The target is a PTS EIIB type-2 domain-containing protein from Lacticaseibacillus.

Target sequence: MQILTVCGAGVGTSLMEKMFAEQILSAAGINATVDNADITSATPDDYDIVLTTSTFADMLPASSATIIVQDNIMDRNALQTKLLAAVATVED

Starting nanobody, numbered sequentially along the chain: QVQLQESGGGLVQPGGSLRLSCAASGRISSRYVTSWFRQAPGKEREFVATASRDERRVFYADSVQGRFTVSRDNAKNTVYLQMNSLKPEDTAVYYCAIVIRPEKGNLEIYWGQGTQVTVSS

Modelled complex:
């Protein structure tokens, strides 16, 4: 399971998203790799799931990855909801 | 448009059991996941369980592992949460959600209105 977090260039927000995603996955017992990138270097085709905001979701290259849009990254409950549901949809 | 209705909540003694139902209506694609969440008073909403349509991928929160089981009746478009060995800390409003992966665009989540579960001695 490969997950990418994407934010704007020069902003540490995707690292925070990565840390929250890792905490959520670990608490649920899910073994997954989470990487972070800015929008200019994002490679969504290398991933099963991409977590980003509405601003950057429209800028991503077309891919088969499941896209999660979460505009308030501090809303851990909303992130947990979307992330765990997306994991359940992967690879079927 | 998907509409969800939870039912089956109530008052139960510690050690008791309840089965929650989540009935879905409307147009639902074949690529969906059903999730259960709960929110206790004064606390943030927390994950309970997630299951794929074919139940091949099922995840439980550590706090409910071994006590709660997700199942479904596809003929009725209904998902169940069987809750056994209930504890006072399980007291919460329980929500079901259906998560849909559309062909194009982003994940869509549809929430139910919630059903109250109270576990008290």
């Amino acid at each position: 399971m490969q997950i990418l977090t994407v934010c704007g260039a020069g902003v540490g927000t995707s690292l925070m998203e990565k840390m929250f995603a890792e905490q959520i996955l670990s608490a649920a017992g899910i073994n997954a790799t989470v990487d972070n990138a800015d929008i200019t270097s994002a490679t969504p085709d290398d991933y099963d799931i991409v977590l980003t905001t509405s601003t950057f979701a429209d800028m991503l290259p077309a891919s088969s990855a499941t896209i999660i849009v979460q505009d308030n990254i501090m809303d851990r409950n909303a992130l947990q909801t979307k992330l765990l549901a997306a994991v359940a949809t992967v690879e079927d | 448009q998907v509409q969800l209705q939870e039912s089956g909540g109530g008052l139960v003694q510690p050690g008791g059991s309840l089965r929650l139902s989540c009935a879905a209506s409307g147009r639902i694609s074949s690529r969906y996941v059903t999730s259960w969440f709960r929110q206790a008073p004064g606390k943030e909403r927390e994950f309970v369980a997630t299951a794929s349509r074919d139940e091949r991928r099922v995840f439980y929160a550590d706090s409910v592992q071994g006590r709660f089981t997700v199942s479904r009746d596809n003929a009725k478009n209904t998902v169940y949460l069987q809750m056994n060995s209930l504890k006072p800390e399980d007291t919460a409003v329980y929500y079901c959600a259906i998560v849909i992966r559309p062909e194009k665009g982003n994940l869509e989540i549809y929430w139910g209105q919630g059903t109250q579960v109270t576990v008290s001695s």

All structures and binding changes described here are computational predictions, not observations.

The first variant combines p.Arg56Gln and p.Phe59Asn in the binder's CDR2 with p.Ile109Ala in CDR3, and is predicted to bind worse than the starting design. It gives up a positive charge and two bulky hydrophobic side chains. Neither sequence docks in a reliable orientation, so no specific contact accounts for the difference.

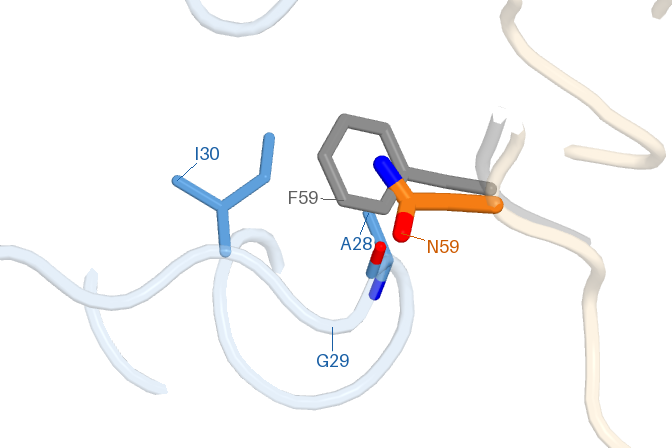
Position 59 in p.Phe59Asn, with the old binder overlaid on the new pose, the old side chain in gray, the new one in orange and target Ala28, Gly29 and Ile30 in blue. Only one of the repeated predictions is pictured each time, with dashes for its possible hydrogen bonds; the discussion ignores those that don't recur across predictions.

The CDR2 mutation p.Thr50Asp is predicted to impair binding. It replaces a neutral, branched side chain with a carboxylate, which is generally costly to bury, although the placement remains too uncertain to test that explanation.

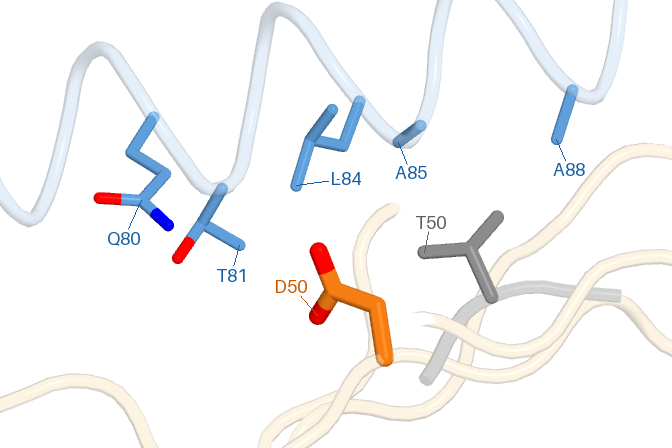
The p.Thr50Asp site with target Gln80, Thr81, Leu84, Ala85 and Ala88.

With p.Val99Ile, p.Asn106Arg and p.Leu107Pro together in CDR3, predicted binding is worse. The loop gains a charge and a proline, which restricts the backbone and cannot donate a hydrogen bond. The binding mode is still unresolved, and no single mutation can be blamed.

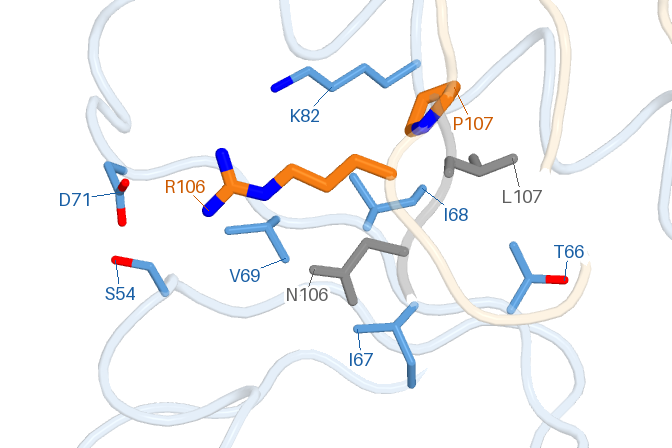
The p.Leu107Pro and p.Asn106Arg sites with target residues including Thr66, Ile67, Ile68, Val69 and Lys82.

In CDR2, p.Arg57Thr leaves predicted binding essentially unchanged. The short, neutral threonine only grazes target Glu91, apparently too little to matter, and the starting sequence remains the working design.

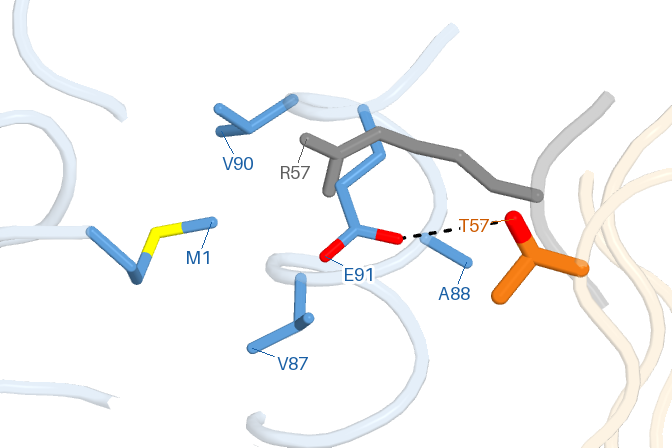
The p.Arg57Thr site with target residues including Val87, Ala88, Val90 and Glu91.

A variant carrying only p.Leu107Arg in CDR3 is predicted to bind worse. A long, positively charged side chain seems to suit this position less than leucine does, but without a dependable model of the complex the structural cause is unclear.

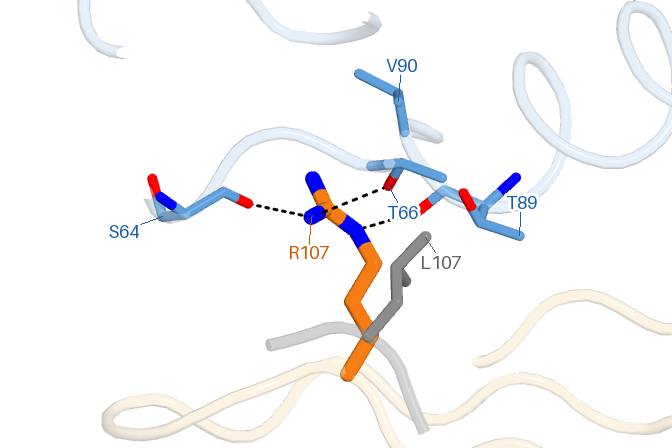
The p.Leu107Arg site with target Ser64, Thr66, Thr89 and Val90, the old binder overlaid on the new pose.

Combining p.Val33Ile in CDR1, p.Arg57Tyr in CDR2 and p.Arg101Ser in CDR3 is predicted to impair binding. Position 33 grows, and the arginines give way to an aromatic ring and a small polar group, respectively. No trustworthy interface emerges to explain the result.

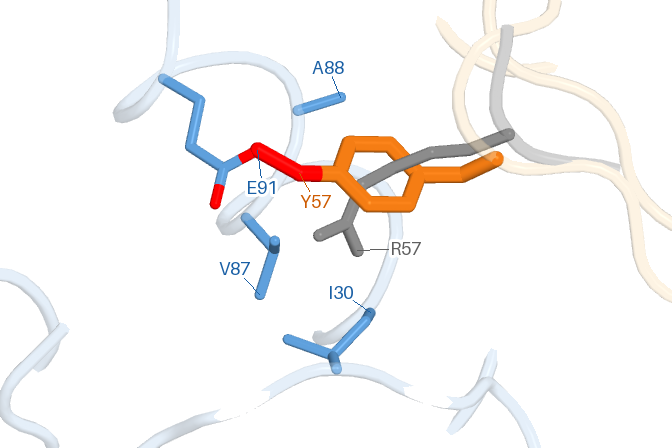
The p.Arg57Tyr site with target Ile30, Val87, Ala88 and Glu91, the old binder overlaid on the new pose.

The mutation p.Asp54Ser, in CDR2, is predicted to improve binding. The nanobody now adopts a well-defined orientation, in which its Ser54 hydrogen-bonds to Asp92 at the target's C terminus. An aspartate would probably be repelled by this acidic residue, whereas a hydroxyl can donate a hydrogen bond to it. This variant becomes the working design.

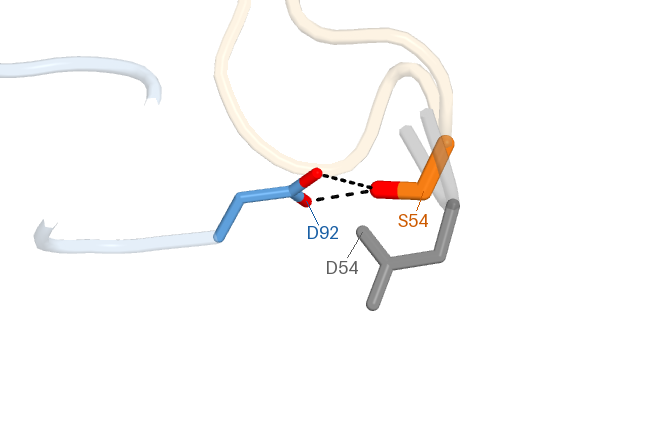
The p.Asp54Ser site with target Asp92.

Adding p.Val33Ala in CDR1 gives better predicted binding. The binder's valine lay against Ala85 and Ala88 of the target's C-terminal helix, while the alanine touches only Ala88. The nanobody shifts, so that its Thr50 meets target Ala88 and hydrogen-bonds to the backbone of Leu84, and its Glu44 reaches target Asn77. Binder Phe47 and Ser52 meanwhile lose their hold on target Gln80 and Asp92, respectively. The smaller side chain may let the helix seat more favorably, and the mutation is kept.

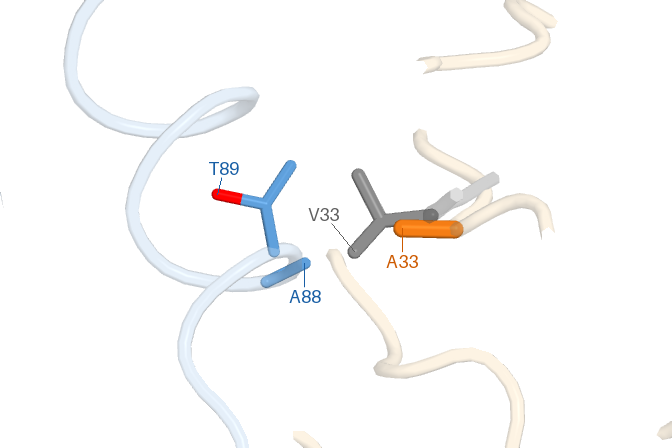
The p.Val33Ala site with target Ala88 and Thr89, the old binder overlaid on the new pose.

The variant with p.Ser52Tyr in CDR2 is predicted to bind far worse than the working design. The serine only brushes target Ala88 and Glu91, yet with tyrosine the complex no longer has a reliable arrangement. A lightly engaged position is not necessarily a spacious one, and the ring probably does not fit.

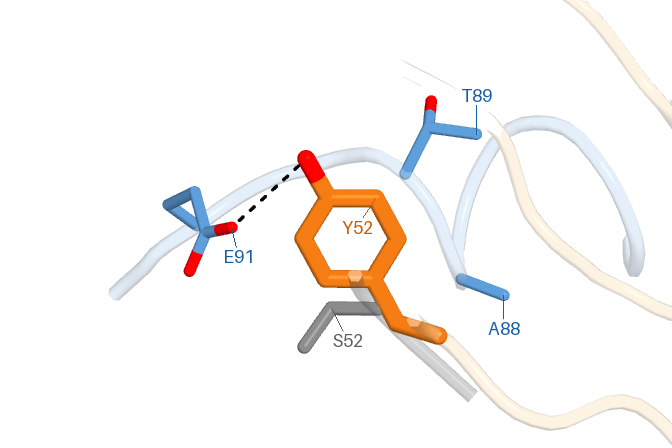
The p.Ser52Tyr site with target Ala88, Thr89 and Glu91.

Together, p.Thr34Ser and p.Ser35Ala in CDR1 and p.Thr50Asp in CDR2 are predicted to impair binding severely. Binder Thr34 and Ser35 had only marginal contact with the helix, but Thr50 rested on target Leu84 and Ala88 and hydrogen-bonded to the Leu84 backbone. The docking now becomes uncertain. A charge against this nonpolar patch is a plausible cause, consistent with the earlier result for p.Thr50Asp alone, though the CDR1 mutations may contribute.

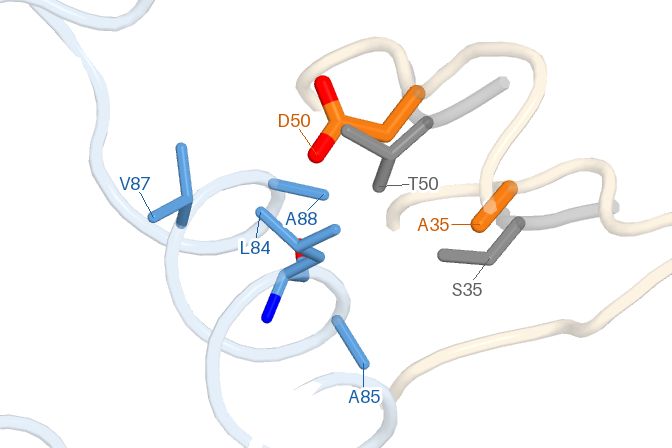
The p.Thr50Asp and p.Ser35Ala sites with target Leu84, Ala85, Val87 and Ala88.

For p.Ala51Asn, also in CDR2, predicted binding is much worse. Both side chains merely skim target Ala88, but the neighboring binder Thr50 loses its packing and hydrogen bond with target Leu84. Binder Arg53 gains a hydrogen bond to the target's Thr89 backbone, and Ile109 a contact with Ala85, apparently without compensating. The larger, polar asparagine may act indirectly by disturbing its own loop.

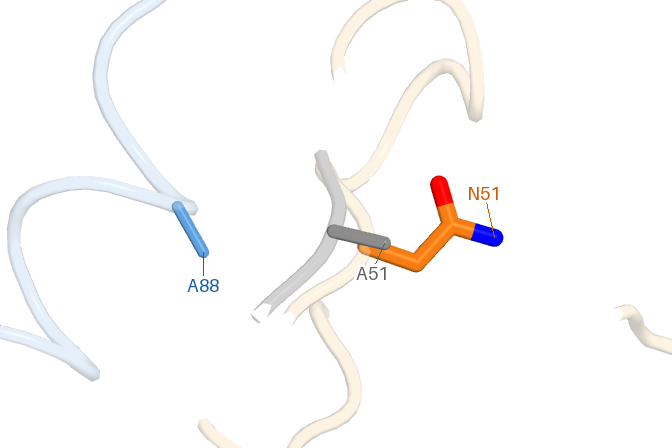
The p.Ala51Asn site with target Ala88.

In CDR3, p.Arg101Tyr is predicted to impair binding. The arginine hydrogen-bonded to target Thr66 and the Ser64 backbone, and lay against Thr66 and Thr89. Tyrosine extends that packing to Ala85 and Ala86 and hydrogen-bonds instead to the backbone at Lys82 and Ala86. The nanobody moves, gaining some contacts but losing others, including the hydrogen bond from its Thr50 to target Leu84. The local contacts look reasonable and do not explain the decline by themselves.

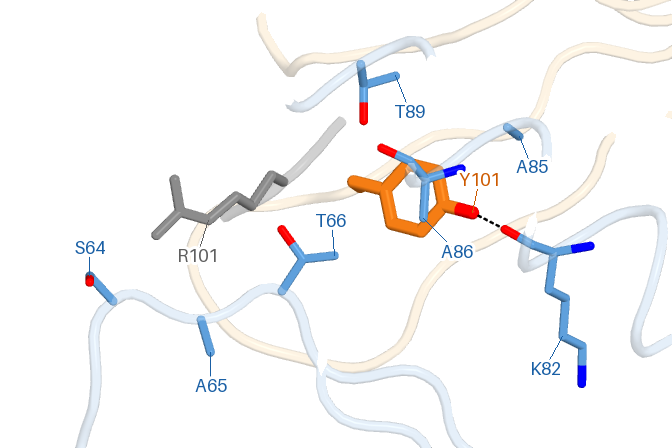
The p.Arg101Tyr site with target residues including Ser64, Thr66, Lys82, Ala85, Ala86 and Thr89.

A variant combining p.Arg57Val in CDR2 with p.Arg101Phe and p.Leu107Glu in CDR3 is predicted to bind better. Binder Val57 gives up the arginine's hydrogen bond to the target's Val90 backbone but nestles against Ala88, Glu91 and Asp92. Binder Phe101 covers target Thr66, Ala85, Ala86 and Thr89, much as tyrosine did, but has no hydroxyl to accommodate.

At position 107, leucine touched target Thr66 and Ala86 and paired backbone to backbone with Ile67. Glutamate instead lies against Ile68, hydrogen-bonds to the Val69 backbone and forms a salt bridge with Lys82, plausibly linking the target's strand and helix through a complementary charge. The nanobody also shifts, its Arg31 engaging target Thr66 and Thr89 as contact with Asn77 is lost. The separate contributions are unknown, and all three mutations enter the working design.

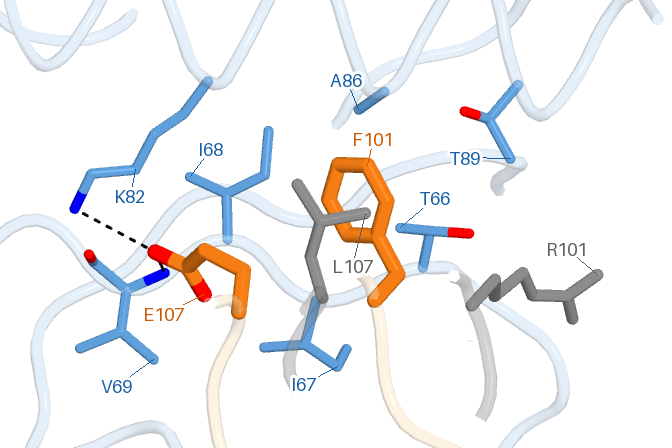
The p.Arg101Phe and p.Leu107Glu sites with target Thr66, Ile67, Ile68, Val69, Lys82, Ala86 and Thr89.

Introducing p.Val57Thr and p.Phe59Trp in CDR2 along with p.Glu107Phe in CDR3 is predicted to impair binding sharply. Binder Thr57 loses touch with target Asp92, and Trp59 reaches only the Ile30, Val87 and Ala88 that phenylalanine already covered. Binder Phe107 spreads over more of the target but forfeits the Lys82 salt bridge and the Val69 hydrogen bond. The backbone of binder Ser54 also releases target Asp92. The lost polar interactions may outweigh the added bulk, although no mutation is isolated here.

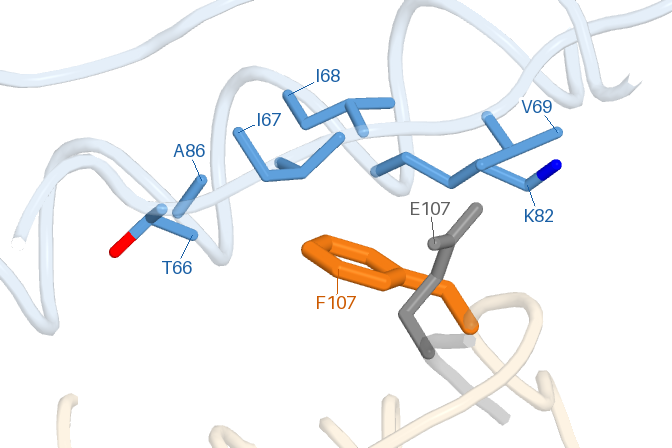
The p.Glu107Phe site with target Thr66, Ile67, Ile68, Val69, Lys82 and Ala86.

The conservative CDR3 mutation p.Ile109Leu is predicted to improve binding. Leucine retains the isoleucine's contacts with target Thr81 and Lys82 and adds Ala78. In the binder's framework, Phe37 gains contact with target Gln80, while Trp111 leaves Thr81. Branching farther from the backbone seems to match this part of the helix better, and Leu109 is carried forward.

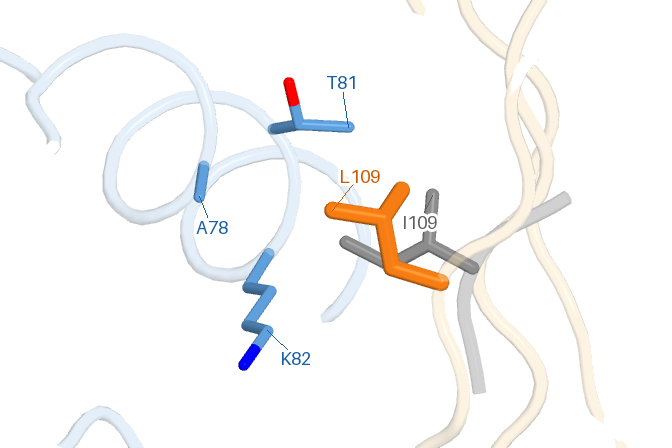
The p.Ile109Leu site with target Ala78, Thr81 and Lys82.

With p.Phe101Ser in CDR3, the nanobody is predicted to bind worse. Of the target surface beneath the ring, serine reaches only Thr89, abandoning Thr66, Ala85 and Ala86. Nearby, binder Glu107 trades its hydrogen bond to target Val69 for backbone pairing with Ile67. Nonpolar coverage appears valuable here, though the tyrosine variant suggests that a ring alone is not sufficient.

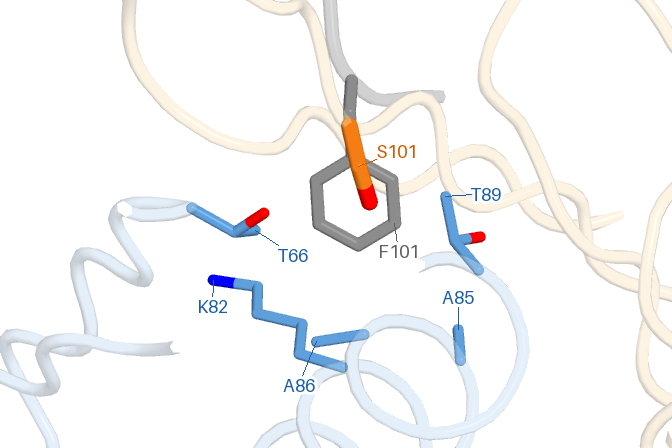
The p.Phe101Ser site with target Thr66, Lys82, Ala85, Ala86 and Thr89.

The CDR2 mutation p.Arg53Lys makes no appreciable difference to predicted binding. Both residues are long and positively charged, and both make only glancing contact with target Asp92. The working design keeps its arginine.

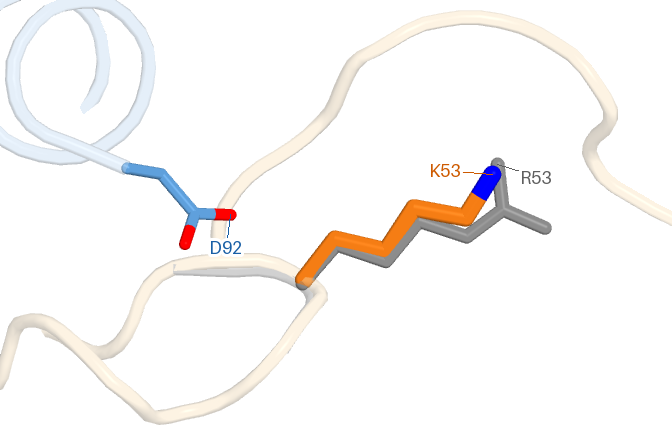
The p.Arg53Lys site with target Asp92.

The best design overall carries p.Val33Ala, p.Asp54Ser, p.Arg57Val, p.Arg101Phe, p.Leu107Glu and p.Ile109Leu. It has a confidently modelled interface and is predicted to bind far better than the starting nanobody.

Final sequence: QVQLQESGGGLVQPGGSLRLSCAASGRISSRYATSWFRQAPGKEREFVATASRSERVVFYADSVQGRFTVSRDNAKNTVYLQMNSLKPEDTAVYYCAIVIFPEKGNEELYWGQGTQVTVSS

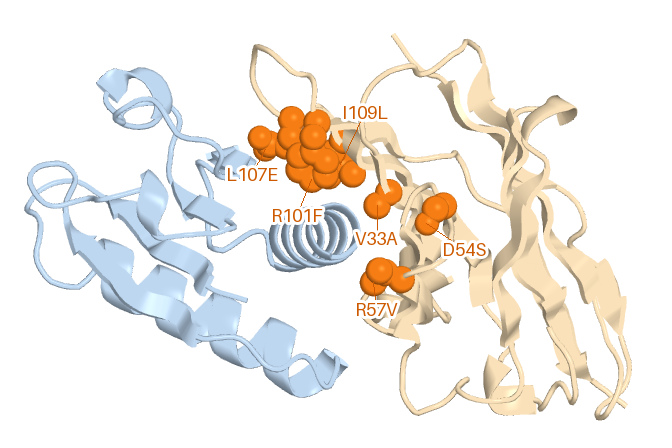
The final complex, with the target in pale blue, the binder in pale orange and the side chains that differ from the start as orange spheres.

Against this target, the predictions favor a close-fitting, mostly nonpolar surface along the C-terminal helix, flanked by polar anchors. The binder needs little bulk at position 33, where alanine faces target Ala85, and does well with leucine at 109 against Ala78, Thr81 and Lys82. Phenylalanine at 101 covers the patch formed by target Thr66, Ala85, Ala86 and Thr89. Binder Thr50 and framework Phe37 and Phe47 line target Gln80, Thr81 and Leu84, while Val57 and Phe59 meet the helix around Ala88.

At the acidic target Asp92, the favored partners are small hydrogen-bond donors, binder Ser52 and Ser54, accompanied by a salt bridge from Arg56. On the other flank, binder Arg31 hydrogen-bonds to target Thr66, and Glu107 pairs with Lys82 and the Val69 backbone, although the glutamate's benefit is seen only in combination. The predictions argue against aspartate at binder positions 50 and 54, larger side chains such as asparagine at 51 or tyrosine at 52, arginine at 107, and serine or tyrosine at 101.